The site on this bacterial HIT domain-containing protein poses a mixed chemical problem. Nonpolar side chains lie among charged ones and stretches of loop backbone, so a binder must cover the greasy patches without burying polar groups unpartnered. The binder here is an antibody Fv, numbered sequentially along each chain, and its residues are marked heavy or light. All structures and effects on binding are a prediction model's estimates, not measurements.

Target sequence: MTEDCLFCRIVAGSVPARVAHETDTVLAFHDINPQAPTHVLVIPKAHHRAVGDLDPVTAGAVLQAAHHVAKAEGLADDGYRLVFNTGRDGGQTVFHVHCHVLGGRSMTWPPG

Starting design: VH: QVQLVQSGGGVVQPGRSLKLSCLASGYNFDEFFMNWVKQRPGRGLEWIGRILPGNDFIHYNQDFKDRFTISRDKSKNTLYLQMNSLRPEDTAVYYCARSLYYSLGDWGQGTLVTVSS VL: DIQMTQSPSTLSASVGDRVTITCKASENVEFLLSWYQQKPGKAPKLLIYGITYLQTGVPSRFSGSGSGTDFTLTISSLQPDDFATYYCGQNYGLTLTFGQGTKVEVK

Modelled complex:
Amino acid sequence: MTEDCLFCRIVAGSVPARVAHETDTVLAFHDINPQAPTHVLVIPKAHHRAVGDLDPVTAGAVLQAAHHVAKAEGLADDGYRLVFNTGRDGGQTVFHVHCHVLGGRSMTWPPG
Amino acid sequence: QVQLVQSGGGVVQPGRSLKLSCLASGYNFDEFFMNWVKQRPGRGLEWIGRILPGNDFIHYNQDFKDRFTISRDKSKNTLYLQMNSLRPEDTAVYYCARSLYYSLGDWGQGTLVTVSS
Amino acid sequence: DIQMTQSPSTLSASVGDRVTITCKASENVEFLLSWYQQKPGKAPKLLIYGITYLQTGVPSRFSGSGSGTDFTLTISSLQPDDFATYYCGQNYGLTLTFGQGTKVEVK
Repeated sequence: MTEDCLFCRIVAGSVPARVAHETDTVLAFHDINPQAPTHVLVIPKAHHRAVGDLDPVTAGAVLQAAHHVAKAEGLADDGYRLVFNTGRDGGQTVFHVHCHVLGGRSMTWPPG
Repeated sequence: QVQLVQSGGGVVQPGRSLKLSCLASGYNFDEFFMNWVKQRPGRGLEWIGRILPGNDFIHYNQDFKDRFTISRDKSKNTLYLQMNSLRPEDTAVYYCARSLYYSLGDWGQGTLVTVSS
Repeated sequence: DIQMTQSPSTLSASVGDRVTITCKASENVEFLLSWYQQKPGKAPKLLIYGITYLQTGVPSRFSGSGSGTDFTLTISSLQPDDFATYYCGQNYGLTLTFGQGTKVEVK
């Protein structure tokens, strides 16, 4: 666990978050500044900086949990968007990998 | 240990400009929002804005965005505050601070700026 | 912007007193509420983040409580080192804002 990492602290319970879903290896919690009626962050509990650093098992677990969250939030029929912001041009602001689950409104194109 | 060492203050006349510096060490400079905070003599704290040095993502307090610019030099681990068109009410101590856990967790020692004729 | 209002502005207390400072936000700030201590001539120091969590090195006599819009900083038994000005701050809004400060001084 990286001591100064915000998301590691959320996993450890030393920074508060509103949890949406949890497994042995994944935590999902609501974004404090939501950009859609549903905005949940899905993270591996282990610290990895970006999506390219994930092994296939961890990447799969994150995606499965993201789908589970979308379904639990009632987004399965109308649809949702999953986003990994990576690096500078991707707008990554926390360097612990996270999948954004966005839904509850029309998700426009282009995405950015 | 995290250290934020500030410089660049002084006495200036109204209408002039000044650039403040904040040298950071002891952590990954690119990965944490860095903030500027103003404190007028005998007054409270007023947030100016913040920048994420890794990607130039900047947020400003609306009251400051027309005259103050936040920037950084990643190669020097240095945060900057450019202050233009200075007024007497800009006389204050200016702090840099690192965001930690939604809060301002580490602070520089402060830099006094005095704007007087 | 979210306005933060502290009470009282000034508080006189003696060593050993239980001290309570309140902070009211103009709208819900969730758990994004912090407390800072500042001594004359020094930078502010983070005491508490996330309403209740003590920053490393902060004595256990400091505690935070509250939710939503109403928050309290408590010093269970005031020590000589605790005479200072205290600020609450919120980071939920677009602009980070602070209360006006509460000066705790010798009675």

Each variant is built on, and compared with, the best design so far, called the template.

## Variant 1: three CDR3 tyrosines

With heavy Tyr101→Asn, heavy Tyr102→Arg and light Tyr92→Phe in place, the binder is predicted to fall far short of the template. In the template, heavy Tyr101 hydrogen-bonds to target Arg9 and the Glu3 backbone, heavy Tyr102 rests on target Leu6 and Val15, and light Tyr92 only grazes the site. The variant cannot be placed reliably. Polar replacements may suit the nonpolar patch poorly, but no single mutation can be blamed.

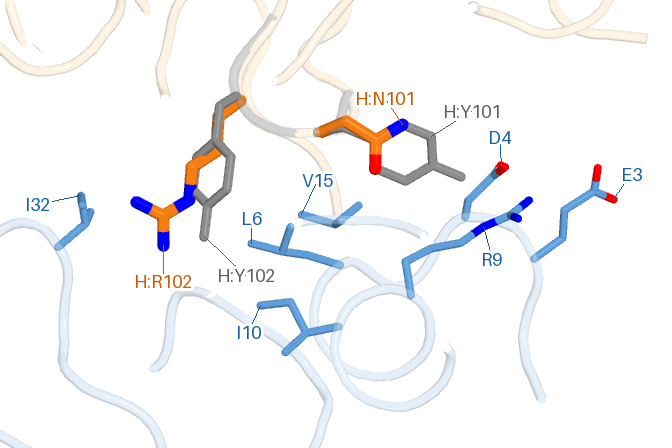
Heavy Tyr101→Asn and Tyr102→Arg overlaid on the template's pose, with old side chains gray, new ones orange and target residues, including Leu6, Arg9 and Val15, blue. Only one of the repeated predictions is pictured each time, with dashes for its possible hydrogen bonds; the discussion ignores those that don't recur across predictions.

## Variant 2: heavy position 31

Heavy Glu31→Ala leaves the predicted hold on the target much looser. The glutamate forms a salt bridge with target Arg49 and lies against Phe95. No dependable pose emerges, but a methyl group offers neither the charge nor the reach, which probably explains the loss.

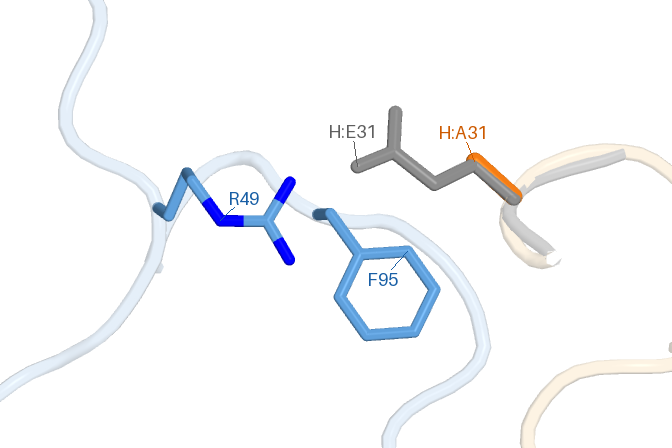
Heavy Glu31→Ala overlaid on the template's pose, beside target Arg49 and Phe95.

## Variant 3: heavy positions 32 and 52

For heavy Phe32→Trp with heavy Leu52→Phe, the computed call is greatly weakened binding. The original residues touch target Asp4 and Thr93, respectively. Both replacements are larger, so crowding is possible, though the uncertain structure cannot show where.

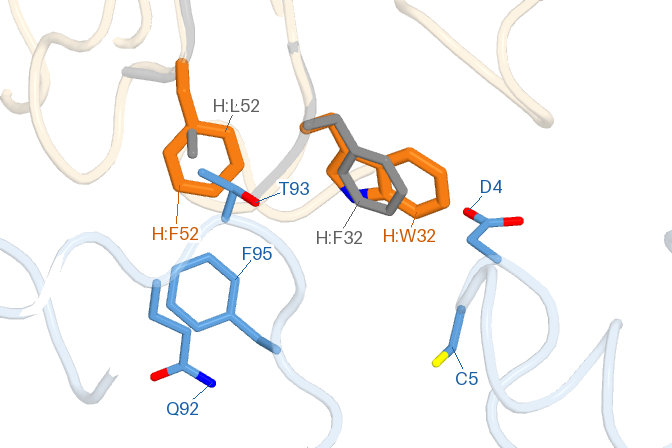
Heavy Phe32→Trp and Leu52→Phe overlaid on the template's pose, near target Asp4, Thr93 and Phe95.

## Variant 4: CDR-H3 and light position 32

The predicted effect of heavy Tyr101→Phe, heavy Tyr102→Phe and light Leu32→Asn is strongly detrimental. Both heavy-chain rings lose their hydroxyls, and an amide replaces the leucine that meets target Ile32. Without a trustworthy pose or separate tests, these changes cannot be untangled here.

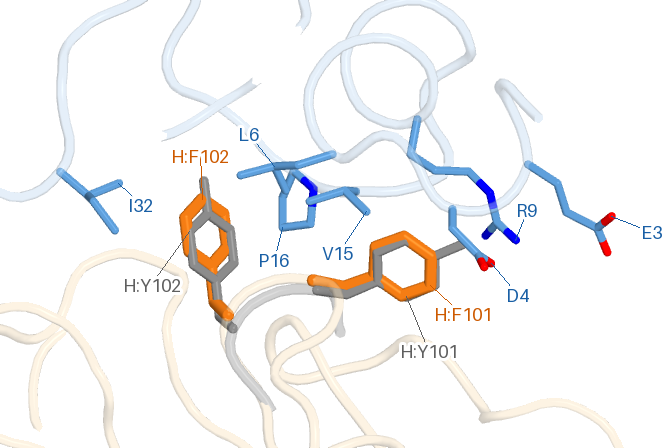
Heavy Tyr101→Phe and Tyr102→Phe with target Glu3, Leu6, Arg9 and Val15.

## Variant 5: methionine at heavy 102

With heavy Tyr102→Met alone, the binder is expected to underperform the template by a wide margin. Its placement is unresolved. Methionine is nonpolar but flexible, so target Leu6 and Val15 may need the broad, rigid face that tyrosine supplies.

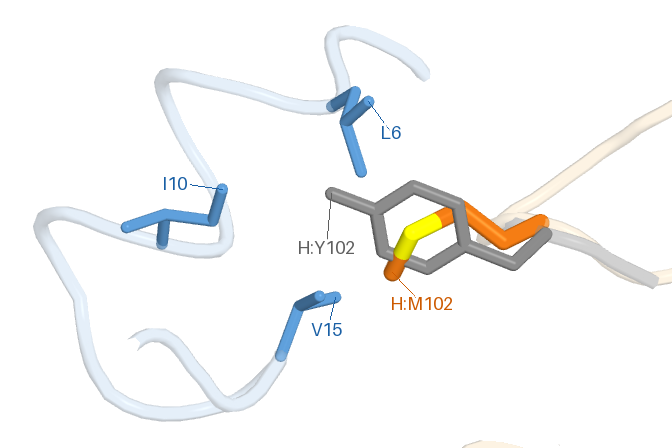
Heavy Tyr102→Met overlaid on the template's pose, by target Leu6, Ile10 and Val15.

## Variant 6: heavy positions 32 and 102

Heavy Phe32→Tyr and heavy Tyr102→Thr leave the modelled grip far looser, again with no reliable pose. The first adds a hydroxyl to the ring beside target Asp4, and the second removes the ring covering target Leu6 and Val15. Variant 5 suggests that losing this ring could be enough.

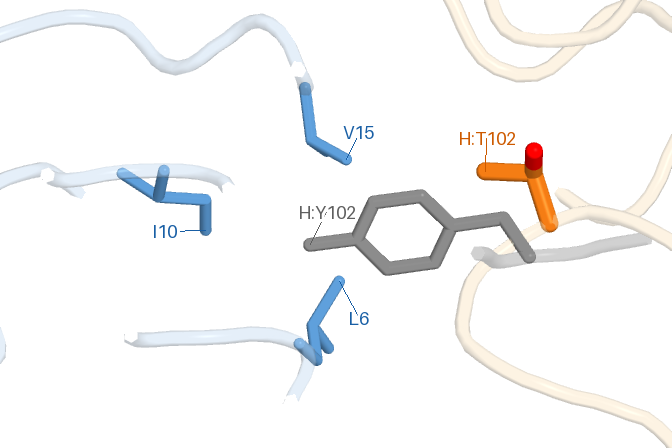
Heavy Tyr102→Thr overlaid on the template's pose, by target Leu6, Ile10 and Val15.

## Variant 7: light position 50

For light Gly50→Pro, the prediction is sharply weakened binding. The glycine only brushes target Pro16 and the variant's pose is uncertain, so contacts do not explain the result. Proline restricts the backbone and might distort CDR-L2.

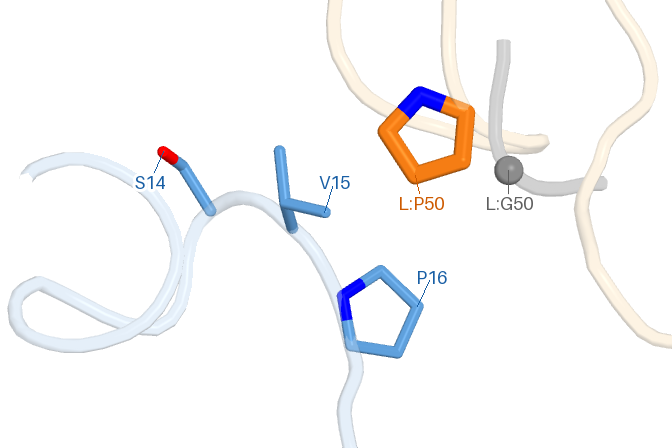
Light Gly50→Pro with target Ser14, Val15 and Pro16.

## Variant 8: three CDR-H2 positions

The computed effect of heavy Leu52→Phe, Gly54→Phe and Asn55→Leu is favorable, and this variant becomes the template. Heavy Phe52 keeps the contact with target Thr93 and adds Phe95. Heavy Phe54 lies against target Gly87, Arg88 and Phe95, where glycine hardly reached Arg88. Heavy Leu55 gives up a hydrogen bond to the target's Gln92 backbone, stays on Arg88 and adds Gly91.

Elsewhere, heavy Phe57 leaves target Thr93 and heavy Tyr101 gains target Leu6. Broader nonpolar coverage plausibly outweighs the lost bond, though the credit belongs to the trio. Heavy Phe52 also appears in variant 3, so that loss may reflect heavy Trp32 or the different neighbors.

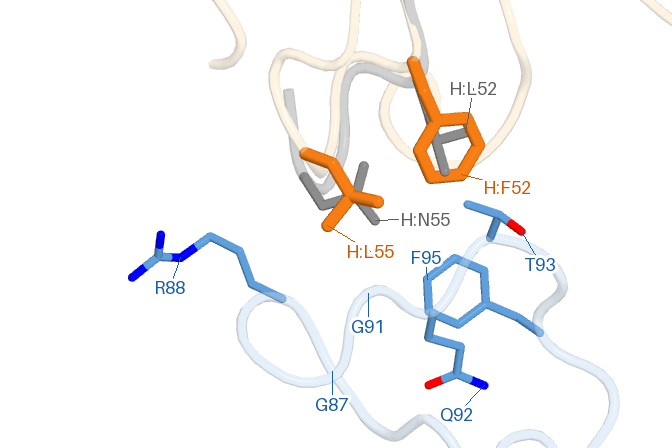
Heavy Leu52→Phe and Asn55→Leu with target Arg88, Gly91, Thr93 and Phe95.

## Variant 9: aromatics on both chains

With heavy Tyr101→Phe, light Phe31→Met and light Tyr49→Leu in place, the binder is predicted to underperform the template. Heavy Phe101 retains its packing but loses both hydrogen bonds. Light Met31 keeps target Pro16 and lets go of Ile32, as do light Glu30 and Tyr92. Light Leu49 scarcely reaches the target, whereas the tyrosine bonded to Arg9 and the Ser14 backbone. Any of these losses could contribute.

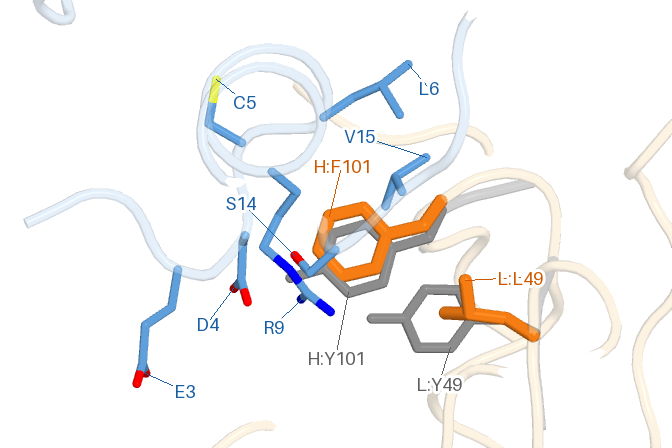
Heavy Tyr101→Phe and light Tyr49→Leu with target Glu3, Arg9, Ser14 and Val15.

## Variant 10: heavy position 101

Heavy Tyr101→Phe alone leaves the predicted hold tighter and is carried forward. The ring still contacts target Asp4, Leu6, Arg9 and Val15, without the hydrogen bonds to Arg9 and the Glu3 backbone. Those bonds may not repay the cost of stripping water from the hydroxyl. The losses in variants 4 and 9 therefore probably arise from the accompanying mutations.

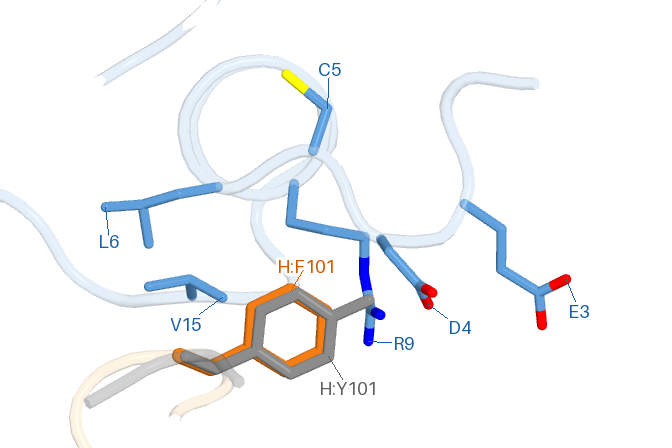
Heavy Tyr101→Phe among target Glu3, Asp4, Leu6, Arg9 and Val15.

## Variant 11: glutamate at heavy 102

For heavy Tyr102→Glu, the modelled call is much weaker binding. Tyrosine covers target Leu6 and Val15, while glutamate merely skims Leu6. A carboxylate is costly to bury against hydrocarbon, and the result fits the apparent need for a ring here.

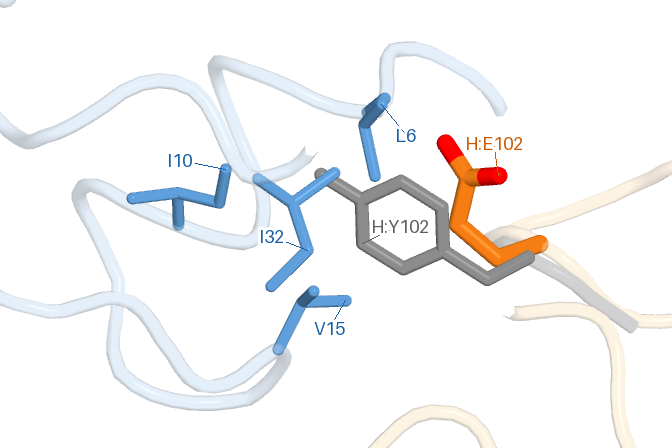
Heavy Tyr102→Glu with target Leu6, Ile10, Val15 and Ile32.

## Variant 12: light positions 31 and 49

The expected effect of light Phe31→Tyr with light Tyr49→Phe is roughly neutral, and the template stays. Light Tyr31 keeps target Pro16 and Ile32 but loses Ala17. Light Phe49 forfeits the bonds to target Arg9 and Ser14 yet remains on Val15, which light Tyr53 now also touches. Set beside variant 9, this suggests that the ring at light 49 matters more than its hydroxyl, although the two mutations could offset each other.

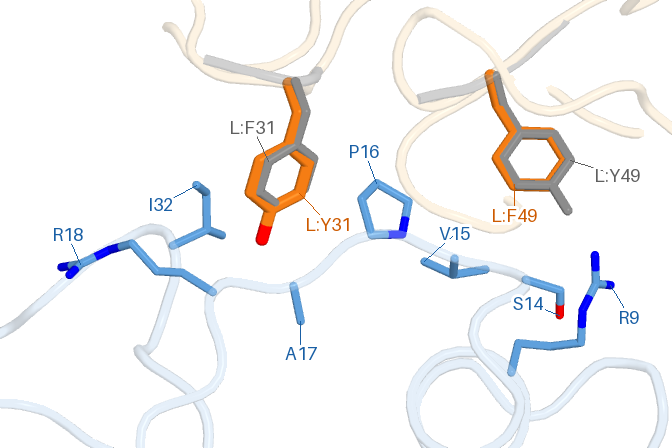
Light Phe31→Tyr and Tyr49→Phe with target Arg9, Ser14, Pro16 and Ile32.

## Variant 13: heavy positions 31, 55 and 100

With heavy Glu31→Asp, Leu55→Val and Leu100→Ile in place, the binder is computed to trail the template badly. Heavy Asp31 preserves the salt bridge to target Arg49 and the contact with Phe95, and heavy Ile100 still meets target Asp4. Heavy Val55 loses target Gly91, and light Phe31 loses target Ala17. Such modest changes do not account for so large a drop; shorter reach or branching near the backbone may strain the fit.

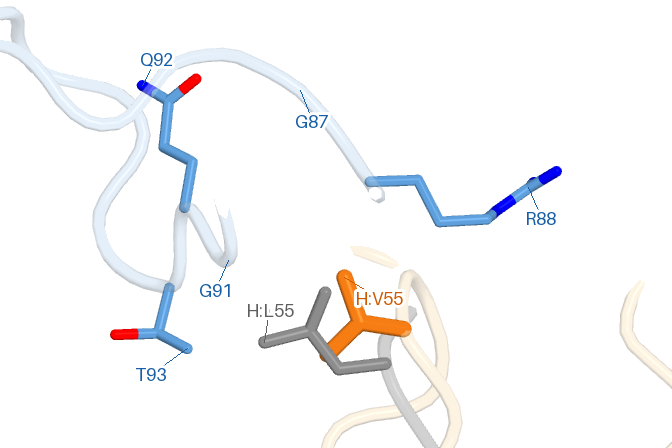
Heavy Leu55→Val with target Arg88, Gly91 and Gln92.

## Variant 14: light positions 31 and 50

Light Phe31→Tyr and light Gly50→Thr leave the modelled hold tighter, and both enter the template. Light Tyr31 loses target Ala17 but hydrogen-bonds to the Pro16 backbone while staying against Pro16 and Ile32. Light Thr50 settles onto target Pro16, which glycine scarcely reached.

Fuller engagement of that proline may explain the gain, despite heavy Lys74 now approaching the like-charged target Arg88. The same tyrosine makes no such bond in variant 12, so its contribution may depend on its neighbors.

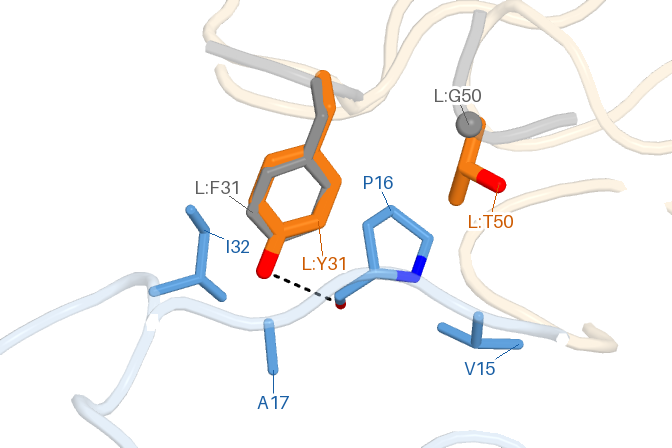
Light Phe31→Tyr and Gly50→Thr with target Pro16, Ala17 and Ile32.

## Variant 15: CDR-H2 and light position 31

For heavy Phe54→Gly, heavy Leu55→Ile and light Tyr31→Phe, the prediction is weakened binding. Heavy Gly54 loses target Gly87 and Phe95 and only grazes Arg88, while heavy Ile55 keeps leucine's partners. Light Phe31 cannot bond to the target's Pro16 backbone. Heavy Tyr102 also loses target Ile32, and light Tyr49 its bond to target Ser14. The missing ring and hydroxyl are plausible causes, but neither is isolated.

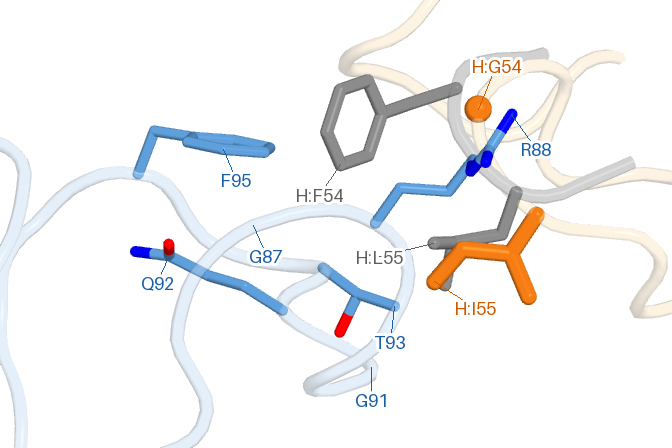
Heavy Phe54→Gly and Leu55→Ile with target Gly87, Arg88, Gly91 and Phe95.

## The resulting design

Variant 14 is the best overall and is predicted to bind far better than the starting design, with a confidently modelled interface. It carries heavy Leu52→Phe, Gly54→Phe, Asn55→Leu and Tyr101→Phe, plus light Phe31→Tyr and Gly50→Thr.

Final design: VH: QVQLVQSGGGVVQPGRSLKLSCLASGYNFDEFFMNWVKQRPGRGLEWIGRIFPFLDFIHYNQDFKDRFTISRDKSKNTLYLQMNSLRPEDTAVYYCARSLFYSLGDWGQGTLVTVSS VL: DIQMTQSPSTLSASVGDRVTITCKASENVEYLLSWYQQKPGKAPKLLIYTITYLQTGVPSRFSGSGSGTDFTLTISSLQPDDFATYYCGQNYGLTLTFGQGTKVEVK

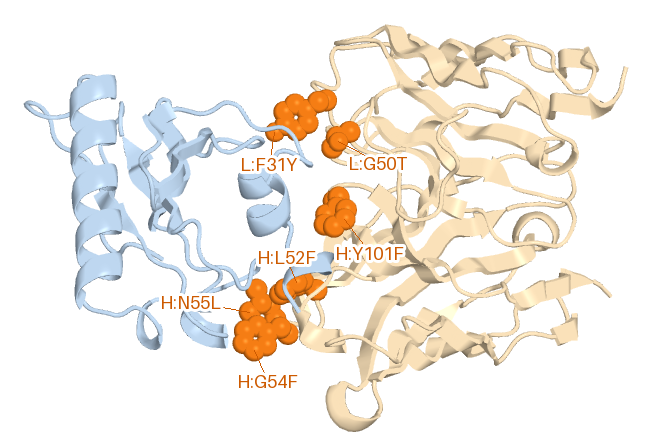
The whole final complex, with the target pale blue, the binder pale orange and side chains that differ from the start as orange spheres.

## What the target wants

The predictions favor aromatic rings over target Leu6 and Val15, with phenylalanine at heavy 101 and tyrosine at heavy 102. Across the target surface from Gly87 to Phe95, they favor the bulky nonpolar set of heavy Phe52, Phe54 and Leu55. Around target Pro16 and Ile32, they favor light Tyr31 and Thr50 together, with light Leu32 retained and a ring at light 49 beside target Val15. Heavy Glu31 supplies a salt bridge to target Arg49 that appears important; heavy Arg98 pairs with target Asp4 but is untested.

The changes to avoid, on these predictions, are removing the ring at heavy 102, cutting heavy 31 back to alanine and putting proline at light 50. Seemingly conservative swaps also deserve caution, since those at heavy 31, 55 and 100 together are computed to cost a great deal even though most contacts survive.